Engineer: The target is a viral minor tail protein, or possibly one domain of it: MSVSINIGHTPNYATVYVGSLRLEFSYQTVIAFYGPDDSAVSVNAWGPTTGKHLNRVDGGDKANRVERDEFTRRLDAQLSKIGLS

The starting binder is a nanobody of 118 residues: EVQLVESGGGLVQPGGSLRLSCAASDYPFISLAMGWYRQAPGKGREFVAAIYLGGGTKYADSVKGRFTISRDNSKNTVYLQMNSLRAEDTAVYYCAALLITNEVEVYWGQGTQVTVSS

Predicted starting complex, target first:
């Protein structure tokens, strides 16, 4: 059974905006970003619940997902462009 | 582990004011963004206001002109001044902080109840 329980603090899934940068979170972990110049969805490096959140983000398009270290590097570049890192 | 502690909630009449505070417990680092979200019973968590490291702010349309977010960067503390409160502002208010540790992460507080009732 796939039941999402938000017990107190951290929602299971959240969208957070930082200026023009949109971030998608599975719990506390960023799994996708959409910035002014670049966008990416991460490969699943976690478990089945994050897999569900990733499928929600990109419709299950696993072939276009990005390995975590490349994902992180590209996200940092977008953060630098909007003046935050 | 980062902990965010909200305070300042309570019961207030329509038209009244409250000031919420959110501080990062024992963690003197500067976050990329801090903000407030709220959740009414049976509803999803919705954005209220955010303040970014550079000082920029963003507000939900429903609170513009009534709420003001401010920040003490030296303490990673954010404040939400809520004026002209309405019944529809009734919710649990959650503080959120966007941090870089090994990667970008979001942290949430435990929430503080705001009730606007005549």

Where do they meet?

Analyst: The structures are models, so every effect on binding is a prediction, not a measurement. Numbering runs sequentially along each chain, without an antibody scheme. The binder's CDR3 lies across target Leu23, Phe25, Gln28 and Leu75 and forms a salt bridge to target Arg68. CDR1 and CDR2 reach target Val18, Leu79 and Leu84, while the framework meets target His9 to Pro11. This design is our initial template, meaning the best so far.

Engineer: Take Tyr52Ala/Glu103Arg/Tyr107Arg. In the binder, Tyr52 rests on target Val18, Glu103 pairs with target Arg68, and Tyr107 lies against target Gln28. How would you characterise the impact on the bound state?

Analyst: It is predicted to be destabilised, and no reliable pose emerges. Losing aromatic surface or placing a positive charge near target Arg68 could hurt, but the effects can't be separated.

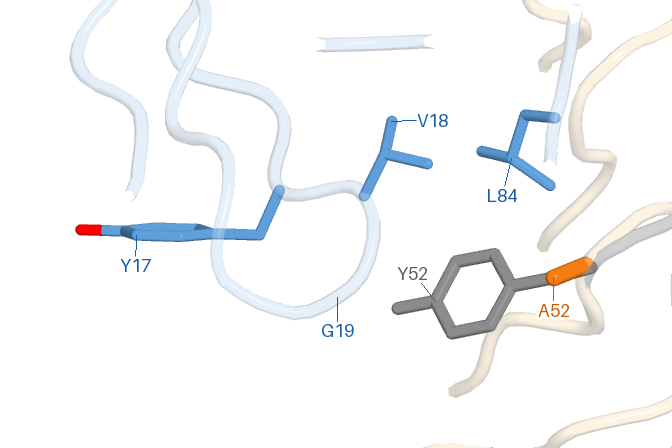
Tyr52Ala is laid onto the template's pose near target Val18 and Leu84, with the old side chain gray, the new one orange and target residues blue. These views use one predicted model apiece and draw its polar contacts as dashes; some don't hold up in repeat predictions, and the text doesn't count them.

Engineer: Binder Leu32, in CDR1, contacts target Leu79 and Leu84. Does the Leu32Tyr variant retain less affinity than the template?

Analyst: Yes, it is predicted to retain less, and its placement is uncertain. In this setting, the larger ring may not fit where leucine does.

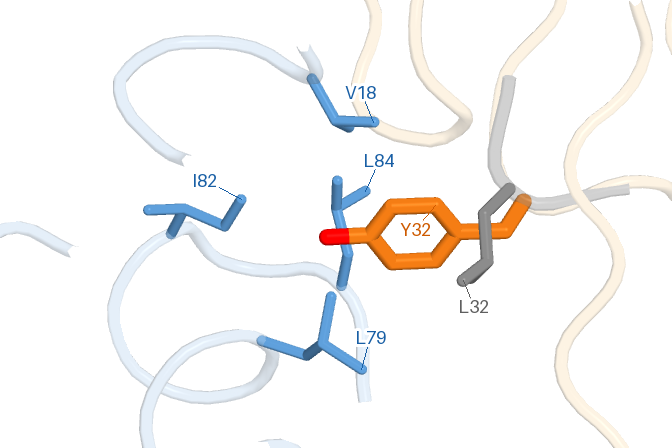
Leu32Tyr is shown with target Val18, Leu79, Ile82 and Leu84.

Engineer: Binder Leu53, in CDR2, only grazes target Leu84. Does Leu53Phe bring about stronger binding?

Analyst: No, predicted binding weakens, with no dependable pose. So light a contact offers little explanation.

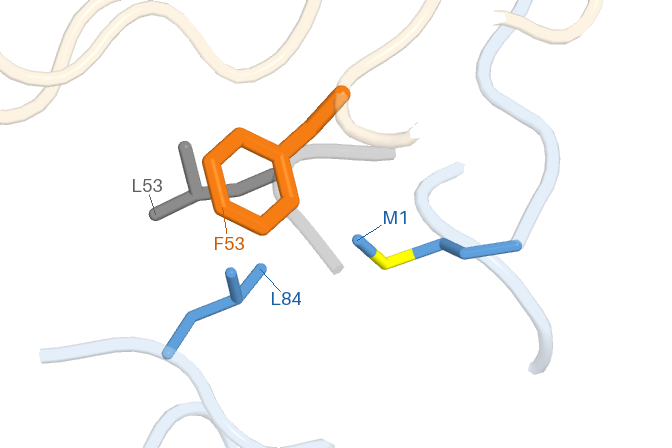
Leu53Phe is shown with target Met1 and Leu84.

Engineer: Glu103Tyr replaces the CDR3 residue that forms the salt bridge with target Arg68. What happens to the bound state?

Analyst: Its predicted stability is essentially unaltered, so the template stays. The pose shifts and the tyrosine finds no lasting partner, which suggests the salt bridge is dispensable.

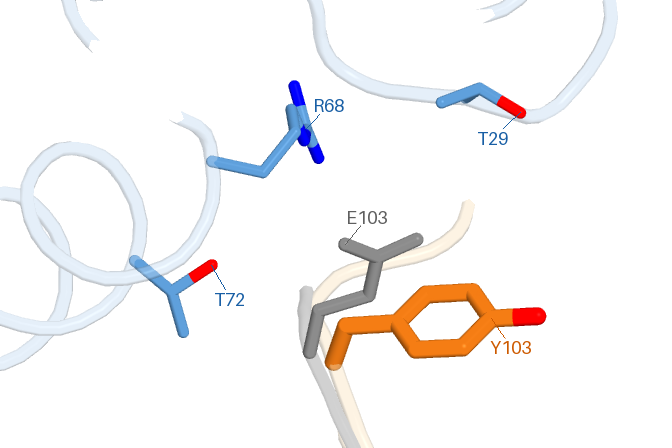
Glu103Tyr is shown with target Thr29, Arg68 and Thr72.

Engineer: Binder Val104, also in CDR3, sits against target Leu75. Does Val104Glu retain less affinity?

Analyst: Yes, less is predicted, and the binder has no convincing placement. A carboxylate probably pays heavily for giving up water beside a hydrophobic surface.

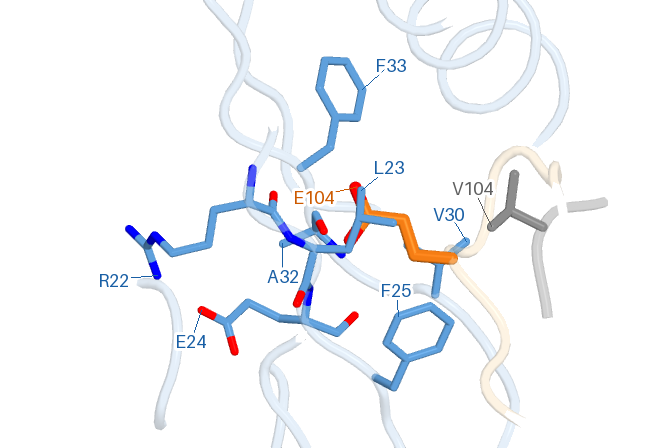
Val104Glu is laid onto the template's pose near target Leu23, Phe25 and Val30.

Engineer: Binder Val106, in CDR3, touches target Phe25 and Gln28, and its backbone hydrogen-bonds to that glutamine. Does Val106Leu give stronger binding?

Analyst: Yes, stronger binding is predicted, and this becomes the template. Leucine keeps target Phe25 and the backbone-to-backbone bond with Gln28, gives up the other Gln28 contacts, and reaches target Val16. Its extra length likely fills the hydrophobic patch better.

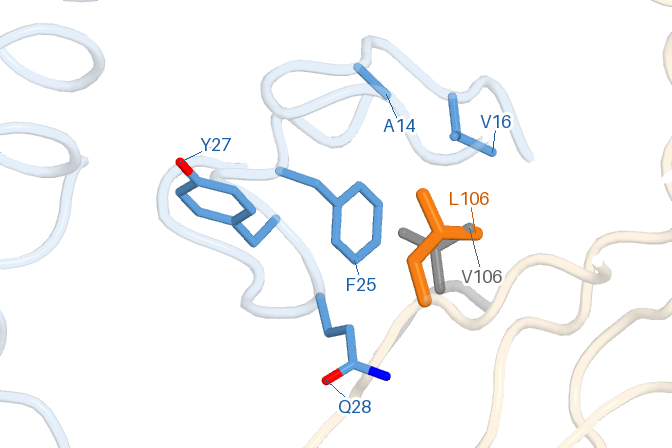
Val106Leu is shown with target Val16, Phe25 and Gln28.

Engineer: Binder Ser31, in CDR1, has no persistent target contact. How does Ser31Thr affect the bound state?

Analyst: It is predicted to be about as stable, and serine stays. Threonine makes no steady contact either, so its added methyl apparently has nothing to bury against.

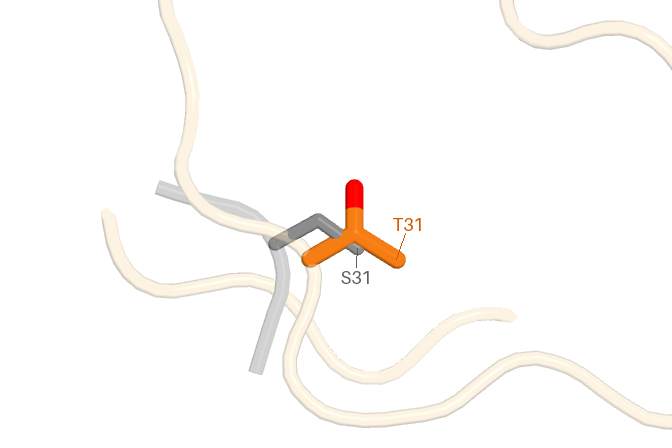
Ser31Thr is shown with no target residue close enough to draw.

Engineer: Leu53Met changes the binder leucine that brushes target Leu84. Does this variant retain less affinity?

Analyst: Yes, far less in the prediction, with no trustworthy pose. Both phenylalanine and methionine fare poorly here, so leucine's shape may support CDR2, though the contacts don't establish that.

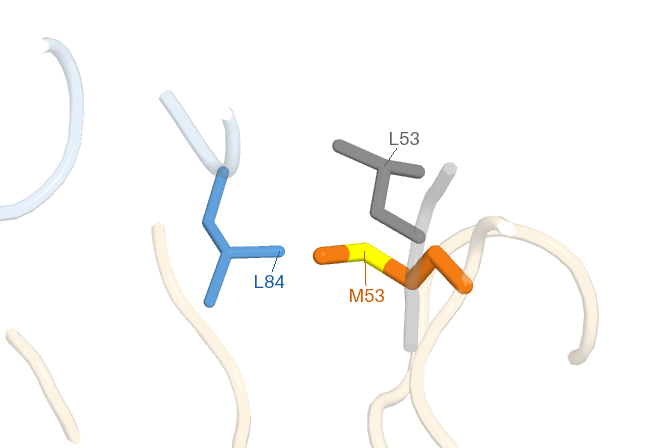
Leu53Met is shown with target Leu84.

Engineer: Consider Leu53Met/Leu106Ser/Tyr107Asp. Binder Leu53 skims target Leu84, Leu106 contacts target Val16 and Phe25 and bonds to the Gln28 backbone, and Tyr107 leans on that glutamine. Does stronger binding result?

Analyst: No, predicted binding weakens greatly, and the pose is unresolved. Small polar residues would cover the hydrophobic patch poorly, but Leu53Met is very damaging alone, so their share is unknown.

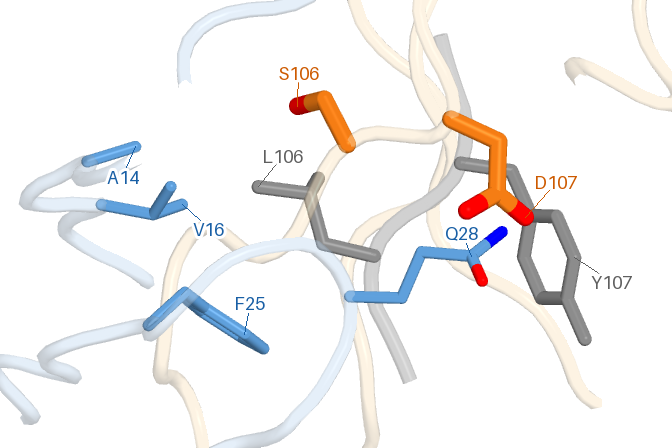
Leu106Ser and Tyr107Asp are laid onto the template's pose near target Val16, Phe25 and Gln28.

Engineer: Binder Asn102, in CDR3, makes no regular contact with the target. What is the impact of Asn102Asp on the bound state?

Analyst: It is predicted to be roughly unaltered, and the template stands. Aspartate is similar in shape and also lacks a partner, so the charge seems to matter little.

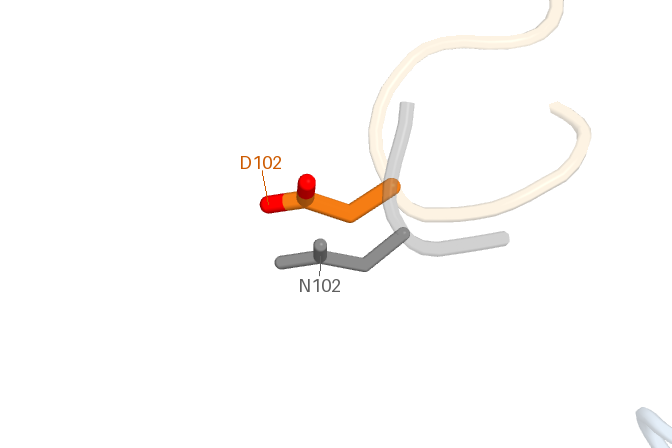
Asn102Asp is shown with no target residue within drawing range.

Engineer: In Gly54Ser/Thr101Arg/Glu103Arg, binder Gly54 of CDR2 and Thr101 of CDR3 start without stable contacts, while Glu103 pairs with target Arg68. Does it retain less affinity?

Analyst: Yes, it is expected to retain much less, and no credible pose appears. Since tyrosine is tolerated at 103, losing the salt bridge seems insufficient. Repulsion from target Arg68 is plausible, but no mutation here is isolated.

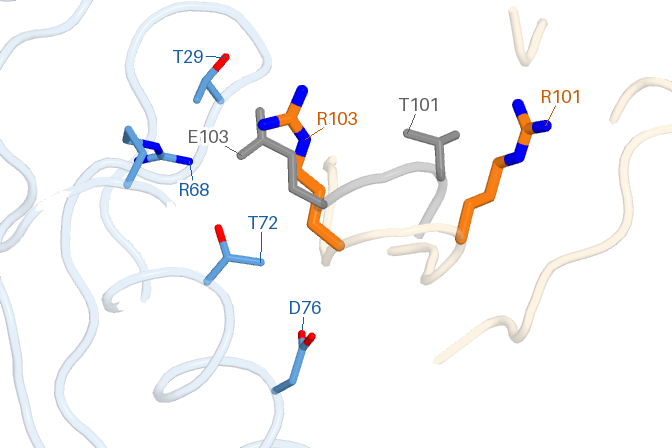
Thr101Arg and Glu103Arg are shown with target Thr29, Arg68, Thr72 and Asp76.

Engineer: What about Leu32Tyr/Gly35Leu/Tyr52Val? Binder Leu32 meets target Leu79 and Leu84, Gly35 in CDR1 has no steady contact, and Tyr52 meets target Val18. Does this bring stronger binding?

Analyst: Yes, stronger binding is predicted, and all three mutations enter the template. The pose shifts: binder Tyr32 contacts target Val3, Val18 and Leu84, binder Leu35 reaches target Ile5, and binder Val52 and Ala33 meet target Val3. Binder Arg45 gains target Ile7 and binder Ile100 gains target Leu79, while the Arg68 salt bridge and binder Leu106's contact with target Val16 disappear.

The gain may come from covering the target's hydrophobic N-terminal strand. Leu32Tyr is unfavourable alone in the starting design, so its effect may depend on its neighbours, but no single mutation can take the credit from this variant.

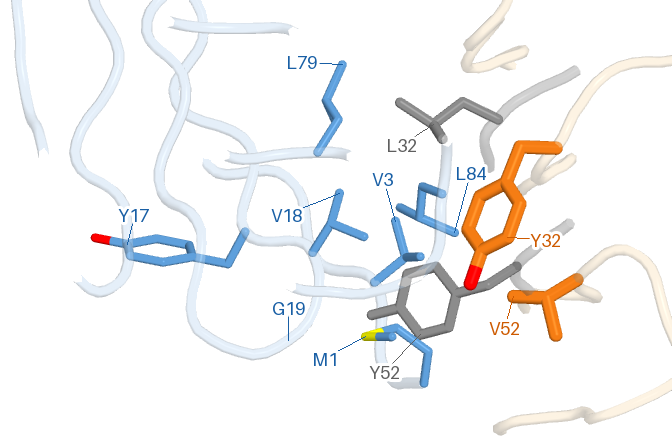
Leu32Tyr and Tyr52Val are shown with target Val3, Val18, Leu79 and Leu84.

Engineer: Asn102Gly removes a CDR3 side chain with no steady target contact. How would you characterise the bound state?

Analyst: It is predicted to be greatly stabilised, making this the template. Glycine has no lasting contact itself, but binder Val104 now reaches target Val30. Glycine permits backbone angles that asparagine and aspartate adopt less easily, so it may let the loop settle more closely.

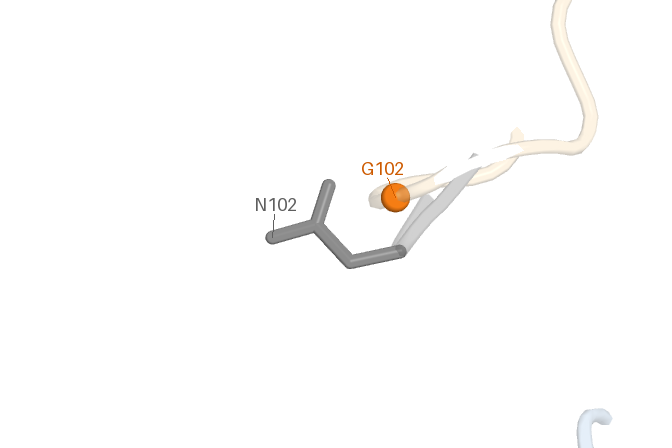
Asn102Gly is shown with no target residue near enough to include.

Engineer: Take Lys58Arg/Ile100Val/Glu105Asp. Binder Lys58, in CDR2, lies on target Ser4. In CDR3, Ile100 sits against target Leu79 and Leu84, and Glu105 lightly touches target Phe25 and Gln28. Does the variant retain less affinity?

Analyst: Yes, far less is predicted. Binder Arg58 meets target Ser2 instead, Val100 only skims both leucines, and Asp105 brushes target Phe25, Gln28 and Thr29. Binder Val104 picks up target Leu79. Looser packing at 100 is a reasonable suspect, though the other mutations may contribute.

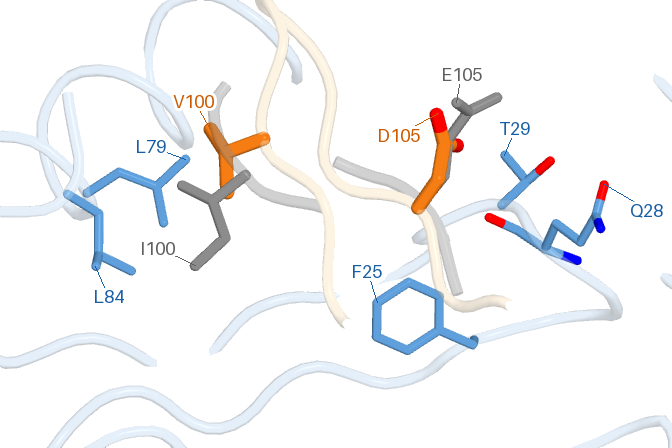
Ile100Val and Glu105Asp are shown with target Phe25, Gln28, Thr29, Leu79 and Leu84.

Engineer: Binder Leu35 contacts target Ser4 and Ile5. Does Leu35Glu produce stronger binding?

Analyst: No, modelled binding weakens. Glutamate still touches target Ile5, but binder Arg45 loses target Ile7 and binder Val52 loses target Val3. Binder Leu98 and Trp108 gain target Val3 and Ile5 respectively, without making up the difference. A charge probably sits badly against this hydrophobic strand.

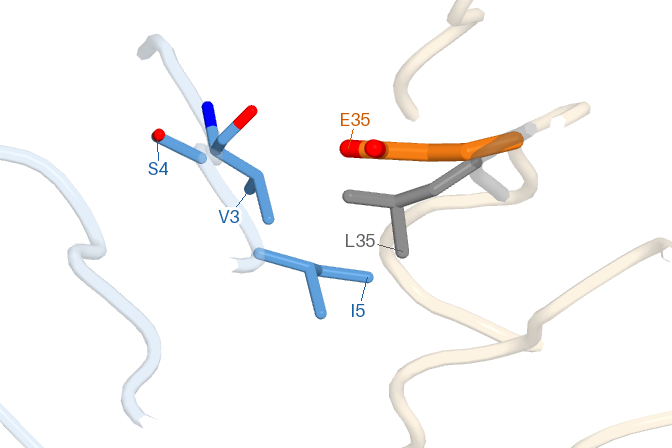
Leu35Glu is shown with target Val3, Ser4 and Ile5.

Engineer: Leu35Gly returns that binder residue, which lies against target Ser4 and Ile5, to its starting identity. What is the impact on the bound state?

Analyst: It is predicted to be strongly destabilised. Glycine holds no contact, and binder Val104 loses target Val30. This isolates the value of Leu35 in the present template: it appears to supply both bulk, which glutamate partly keeps, and nonpolar character.

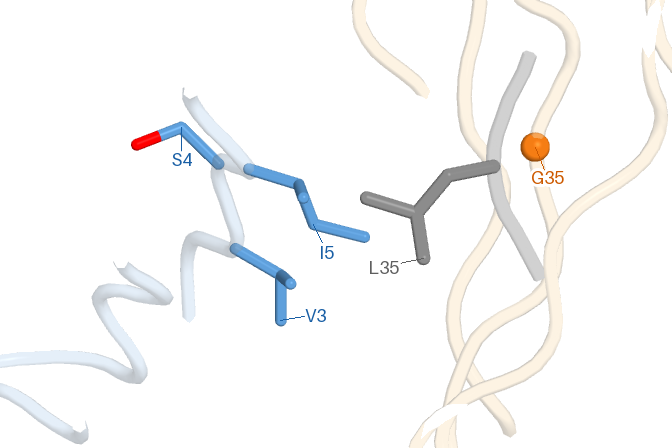
Leu35Gly is shown with target Val3, Ser4 and Ile5.

Engineer: Binder Val104 now nestles among target Phe25, Val30 and Leu75. Does Val104Leu retain less affinity?

Analyst: Yes, much less is expected. Leucine keeps target Phe25 but trades Val30 and Leu75 for Leu23 and Leu79. Together with the glutamate result, this suggests a spot that needs a side chain both nonpolar and compact.

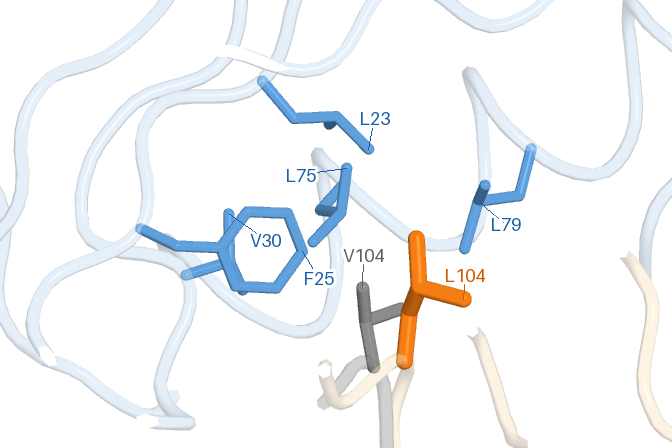
Val104Leu is shown with target Leu23, Phe25, Val30, Leu75 and Leu79.

Engineer: Which design is best overall?

Analyst: The one carrying Leu32Tyr/Gly35Leu/Tyr52Val/Asn102Gly/Val106Leu. It is predicted to bind far better than the start, although confidence in its interface is only moderate.

Its sequence is: EVQLVESGGGLVQPGGSLRLSCAASDYPFISYAMLWYRQAPGKGREFVAAIVLGGGTKYADSVKGRFTISRDNSKNTVYLQMNSLRAEDTAVYYCAALLITGEVELYWGQGTQVTVSS

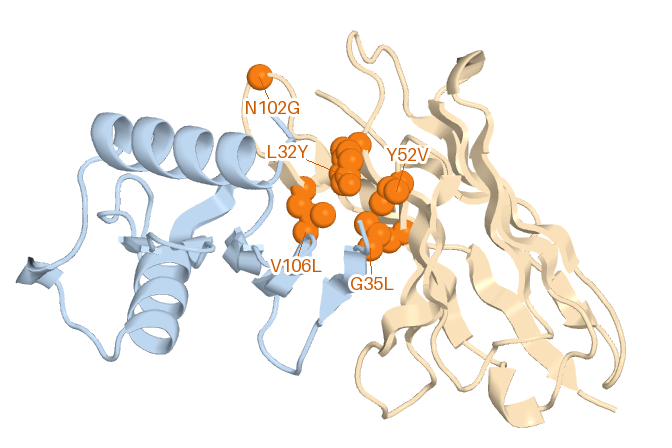
The whole final complex is shown with the target pale blue, the binder pale orange and the side chains that differ from the start as orange spheres.

Engineer: What does this target want from a binder?

Analyst: The predictions favor closely fitted hydrophobic coverage. Along the target's N-terminal strand, that means binder Leu35 against Ser4 and Ile5, binder Tyr32 and Val52 together against Val3, and the framework's Tyr37, Arg45 and Trp108 against Ile7.

In CDR3, they favor compact Val104 among target Phe25, Val30 and Leu75, and the longer Leu106 against target Val16 and Phe25, with its backbone bonded to target Gln28. Binder Gly102 probably helps shape the loop, and Ile100 covers target Leu79 and Leu84. The salt bridge to target Arg68 appears unnecessary.

They argue against glutamate at binder positions 35 and 104, glycine at 35, leucine at 104, and phenylalanine or methionine in place of Leu53. Added arginines in CDR3 also look risky, although they appear only alongside other mutations.